Scientist: The target is 50S ribosomal protein L29 from a Micrarchaeota archaeon: MAVIKKNELKEMSAKAAQAKIADLEKAILELHGEGKREKVKPLRRTIAKLKTHIGQVMASTGEKPKV

The starting design is a 94-residue minibinder: SLLMRRLNRIIDRLGRRAQRRMRRSIKRGLKAGKSPKAIVKRANAMADDFITELVPAMLKASGGDANAVYSALDSPAFAKHLDTIFKIIADIPN

Predicted structure:
């Protein structure tokens, strides 16, 4: 299942992280449809880490406020 | 640490709010006769909304300290809310 290592996360662009989030959101919906709901937790945690990385990268590269 | 306690409180506050909203939405969907698939889809969107709201709140509270936020996301407090949200969705009749 898609657990991202810290080194891998640090190297991702904001765009790559956003694409990964979309993939994980799709995977979560498929897991619920298959009744494999216990596999969803690590994916949601990974999404939260990806969003944190995006927030960090956007702050360091200039203003693109989403707030 | 004081910062980690603050981040955990944000997790708890937003997590409990998300759980209440999710339970209400599921209850209304069941009462309205919506399909289980539609109810699950909305509940998953609400779980995503929780994450979308949580991350900026924690980054703001930490002064942009992403490492503190990563630590909070690995905390038992966050894991507990994810477990509860999973359970709520898993209990939706199908």

Where do they meet?

Colleague: On a helical face of the target. Its Leu29, Ala48 and Thr52 offer packing surfaces, while its Arg37, Lys41, Arg44, Arg45, Lys49 and Lys51 make the site strongly positive. The binder covers it with helices 2, 3 and 4. All structures and binding outcomes here are computed predictions, not measurements.

Scientist: What does Asn44Tyr do, in binder helix 2?

Colleague: The calculation disfavors it. Asn44 rests against target Leu29 and hydrogen-bonds to target His32 and Arg44. The tyrosine design has no reliable placement, so its contacts are unknown, though the ring may suit this polar spot poorly.

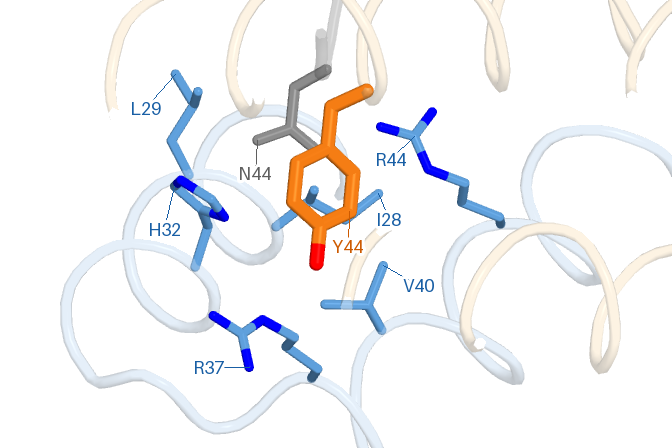
Asn44Tyr near target Leu29, His32 and Arg44, with the old side chain gray, the new one orange and target residues blue. Here and below, any dashes link polar atoms that lie close in one sampled model; the text counts only contacts that most of the models share.

Scientist: And Pro56Gln, in the same helix?

Colleague: It is favored and becomes the baseline. Neither residue consistently touches the target, so contacts don't explain the gain. Proline lacks the backbone NH used in helical hydrogen bonding, so glutamine may steady the helix.

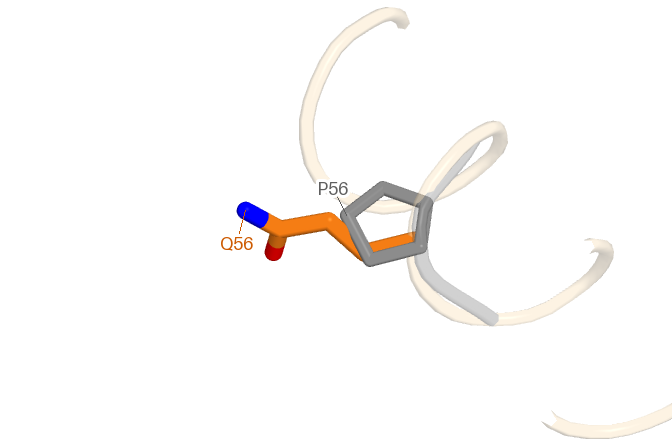
Pro56Gln, with no target residue close enough to be drawn.

Scientist: What about Leu73Phe, in helix 3?

Colleague: The calculation favors it, and it joins the baseline. Phenylalanine keeps the backbone hydrogen bond to target Arg45 and the packing on target Ala48, but gives up target Lys49. Binder Ile51 also gains contact with target Arg44. The larger ring may fill the space over the small alanine better.

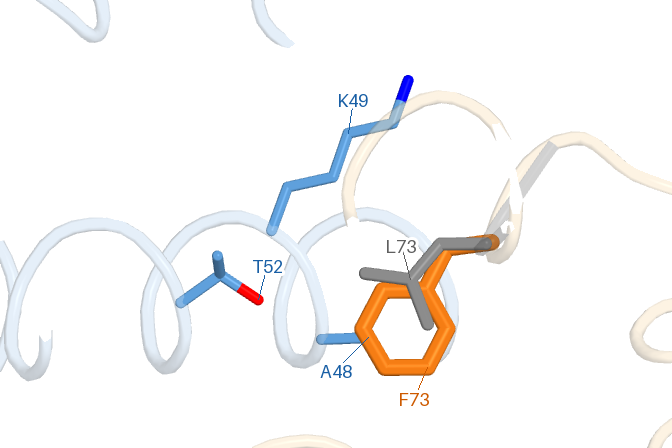
Leu73Phe beside target Ala48, Lys49 and Thr52.

Scientist: Asp48Gln, back in helix 2?

Colleague: Strongly disfavored. Asp48 lies near the like charge of target Glu25, but also forms a salt bridge with target Lys51. With neutral glutamine, no dependable pose emerges. The acid's attraction to this basic face may outweigh the repulsion.

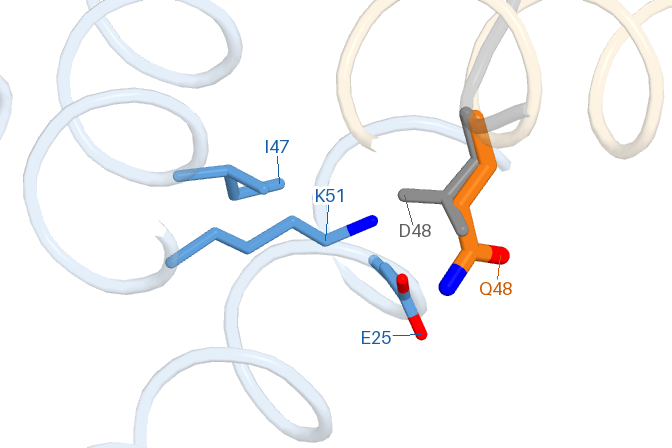
Asp48Gln laid onto the earlier design's pose, near target Glu25, Ile47 and Lys51.

Scientist: How does Asn44Tyr fare on the present baseline?

Colleague: Here the calculation disfavors it heavily. Tyrosine packs against target Ile28, Leu29 and His32 and hydrogen-bonds to the histidine, but only a backbone hydrogen bond to target Arg44 remains. Binder Phe78 loses target Arg45 and Ala48, and binder Phe86 loses His32. The ring seems to gain local contact at the expense of helix 4.

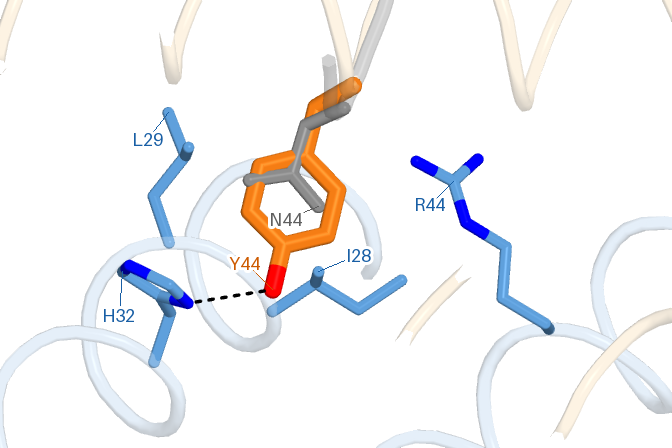
Asn44Tyr among target Ile28, Leu29, His32 and Arg44.

Scientist: Then Leu82Ile, in helix 4?

Colleague: That design is disfavored. Both isomers lie against target Lys41 and Arg44, but binder Phe78 loses target Ala48. Branching nearer the backbone may disturb the neighboring packing.

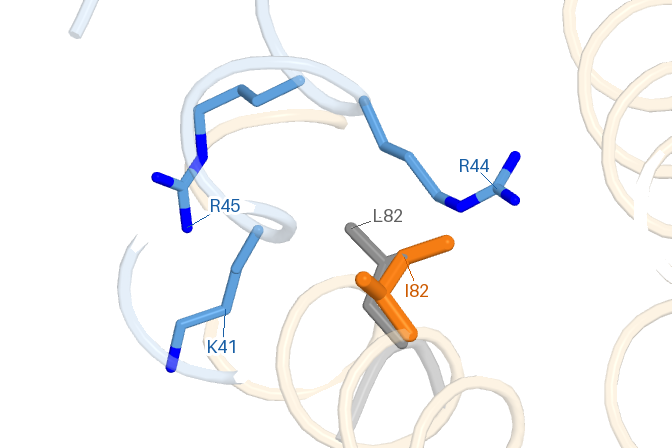
Leu82Ile facing target Lys41, Arg44 and Arg45.

Scientist: What about Asp48Thr + Phe73Leu?

Colleague: The calculation goes strongly against the pair. Threonine hydrogen-bonds to target Glu25 but gives up the bridge to target Lys51. Leucine regains target Lys49 and loses the backbone bond to target Arg45, whose bridge to binder Asp74 also breaks. Restoring leucine reverses an earlier gain, so threonine's share is unclear.

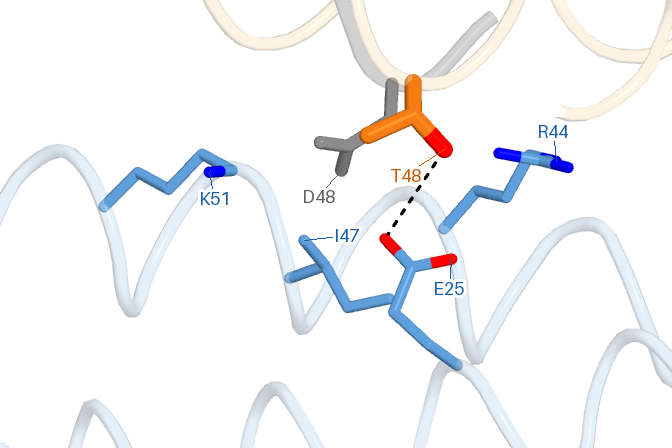
Asp48Thr near target Glu25, Arg44, Ile47 and Lys51.

Scientist: Ile51Val, in helix 2?

Colleague: It is disfavored by a wide margin. Isoleucine reaches target Arg44 and Ala48, and the shorter valine only Ala48. Binder Asp48 switches its bridge from target Lys51 to Arg44. Position 51 may need to engage that arginine itself.

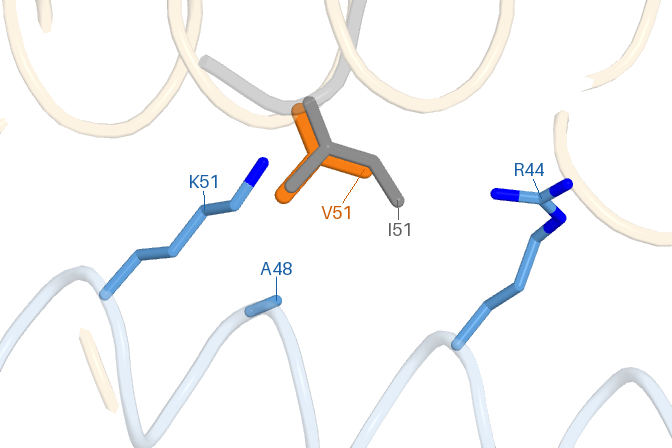
Ile51Val beside target Arg44, Ala48 and Lys51.

Scientist: And Lys41Ile + Leu82Thr, in helices 2 and 4?

Colleague: Heavily disfavored. Binder Lys41 has no lasting target contact, and isoleucine only grazes target Leu29. Threonine loses leucine's packing on target Lys41 and Arg44, and binder Phe78 comes off target Ala48. The small polar residue is the likelier cause, though the edits aren't separated.

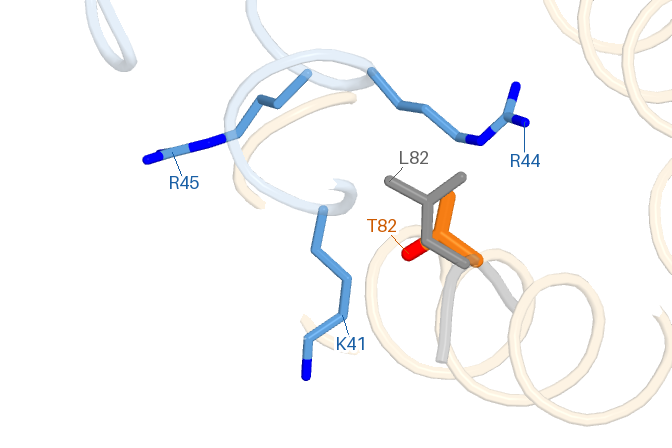
Leu82Thr facing target Lys41, Arg44 and Arg45.

Scientist: What happens with Asp83Trp, in helix 4?

Colleague: The calculation disfavors it sharply. Aspartate forms a salt bridge with target Lys41, whereas tryptophan finds no stable partner. Binder Asp74 also loses its bridge to target Arg45. Bulk apparently cannot replace the charge pair.

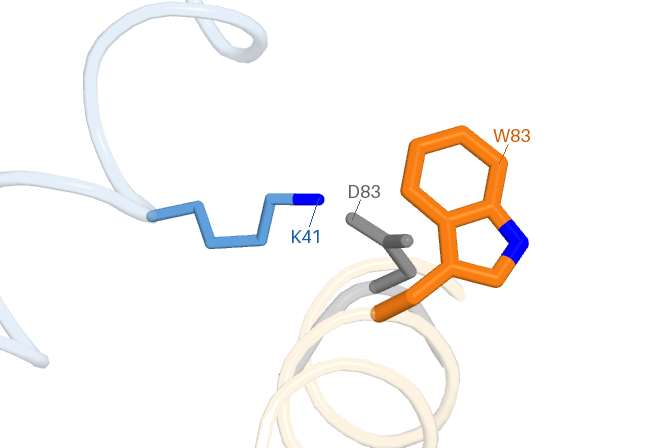
Asp83Trp near target Lys41.

Scientist: Asn44His + Leu59Ala, both in helix 2?

Colleague: Together they are strongly disfavored. Histidine keeps the hydrogen bond to target Arg44 and extends its packing from target Leu29 to Ile28 and His32, while alanine loses leucine's contact with target Gly55. Binder Phe78 and Phe86 shed contacts, as with tyrosine, which hints at crowding, but either edit could be responsible.

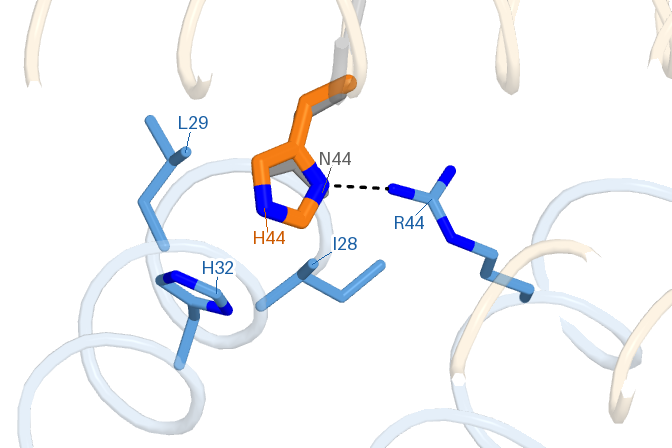
Asn44His among target Ile28, Leu29, His32 and Arg44.

Scientist: How about Ala47Glu, also in helix 2?

Colleague: The calculation is essentially indifferent, so the baseline stays. Alanine only brushes target Arg44, and glutamate packs against it and forms a salt bridge. Binder Phe78 loses target Arg45, which may offset that gain.

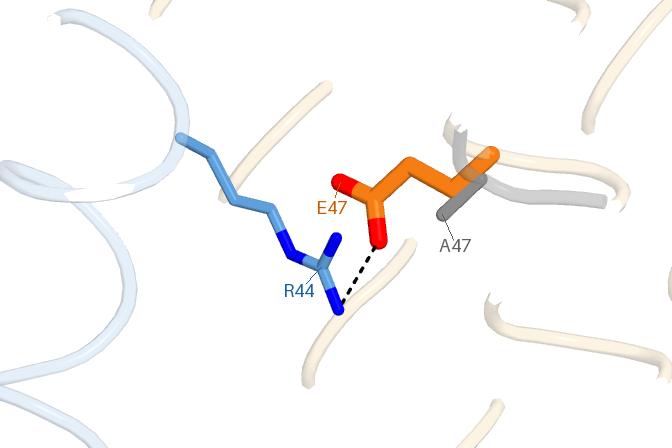
Ala47Glu beside target Arg44.

Scientist: Phe86Arg + Ile89Gly, in helix 4?

Colleague: That design is heavily disfavored. Phe86 covers target His32, Lys36, Arg37 and Val40, and Ile89 leans on His32. The variant cannot be placed with confidence. Arginine brings positive charge to a basic patch, and glycine removes a side chain and tends to loosen helices, so both are plausible causes.

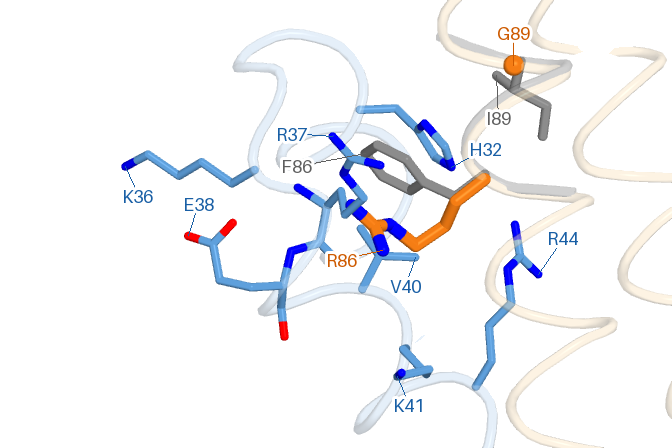
Phe86Arg + Ile89Gly laid onto the earlier design's pose, near target His32, Lys36, Arg37 and Val40.

Scientist: And Gly64Thr + Phe86His?

Colleague: Neither favored nor disfavored, so it isn't kept. In the binder's loop, threonine packs against target Gln56, which glycine only skims. Histidine retains target Arg37 and Val40 but releases His32 and Lys36. Position 86 may not need phenylalanine's full reach, unless threonine is compensating.

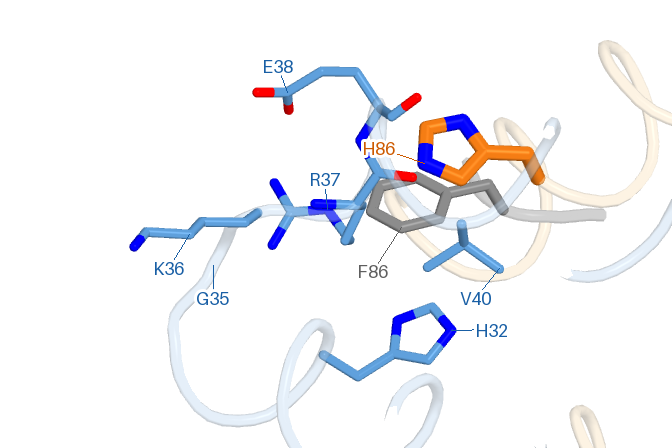
Phe86His near target His32, Lys36, Arg37 and Val40.

Scientist: What about Ile51Asp + Phe86Val?

Colleague: The calculation favors this pair, making it the baseline. Aspartate trades packing on target Arg44 and Ala48 for a salt bridge to Arg44. Valine keeps target Arg37 and Val40, while binder Val40 takes up the contact with target His32. Engaging the arginine by charge may help, but neither edit is tested alone.

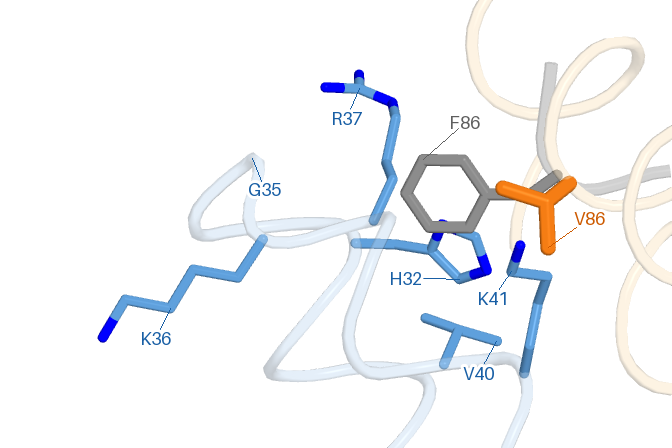
Phe86Val near target His32, Lys36, Arg37 and Val40.

Scientist: Asn44Glu + Asp74Gln, in helices 2 and 3?

Colleague: Strongly disfavored by the calculation. Glutamate keeps the hydrogen bond to target His32 and forms a salt bridge with target Arg44. Glutamine, however, only grazes target Arg45 and Lys49, which aspartate holds through salt bridges, and the binder shifts. Losing that anchor may outweigh the new bridge, though glutamate could also contribute.

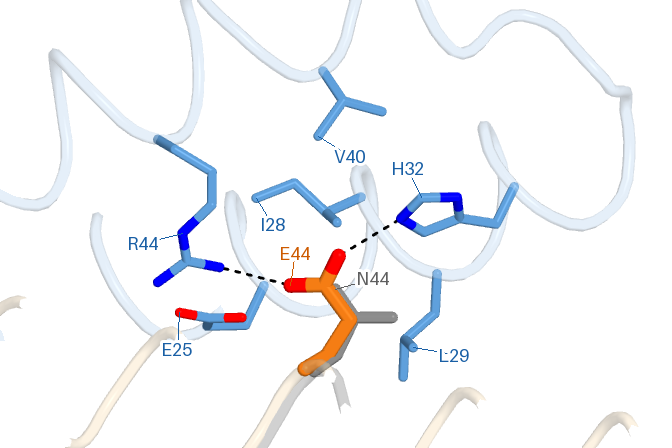
Asn44Glu near target Glu25, Leu29, His32 and Arg44.

Scientist: Which design is best overall?

Colleague: The one with Pro56Gln + Leu73Phe + Ile51Asp + Phe86Val. The calculation favors it strongly over the start, and its predicted interface is confident. Its sequence is: SLLMRRLNRIIDRLGRRAQRRMRRSIKRGLKAGKSPKAIVKRANAMADDFDTELVQAMLKASGGDANAVYSAFDSPAFAKHLDTIVKIIADIPN

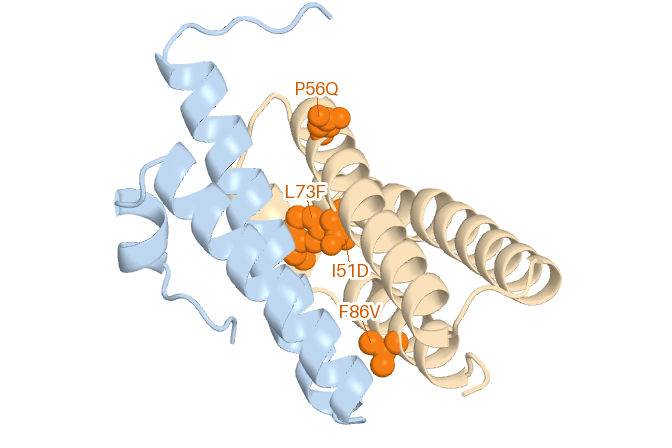
The final complex, with the target pale blue, the binder pale orange and side chains that differ from the start as orange spheres.

Scientist: So what does this target want from a binder?

Colleague: The predictions favor acids facing its basic residues: binder Asp48 and Asp51 at target Arg44, Asp74 at target Arg45 and Lys49, and Asp83 at target Lys41. Between them, they favor well-fitted hydrophobic side chains, with binder Phe73 and Phe78 over target Ala48, and Leu82 along target Lys41, Arg44 and Arg45. Binder Val55, Val69 and Tyr70 stay packed around target Thr52.

They also favor compact, polar asparagine at binder position 44 and glutamine over proline at 56. Valine can serve at 86, at least alongside Asp51. They go against rings at 44, isoleucine or threonine at 82, valine at 51, arginine at 86 combined with glycine at 89, and designs that neutralize Asp48, Asp74 or Asp83. An added contact is no guarantee of a predicted gain, especially when neighboring residues lose theirs.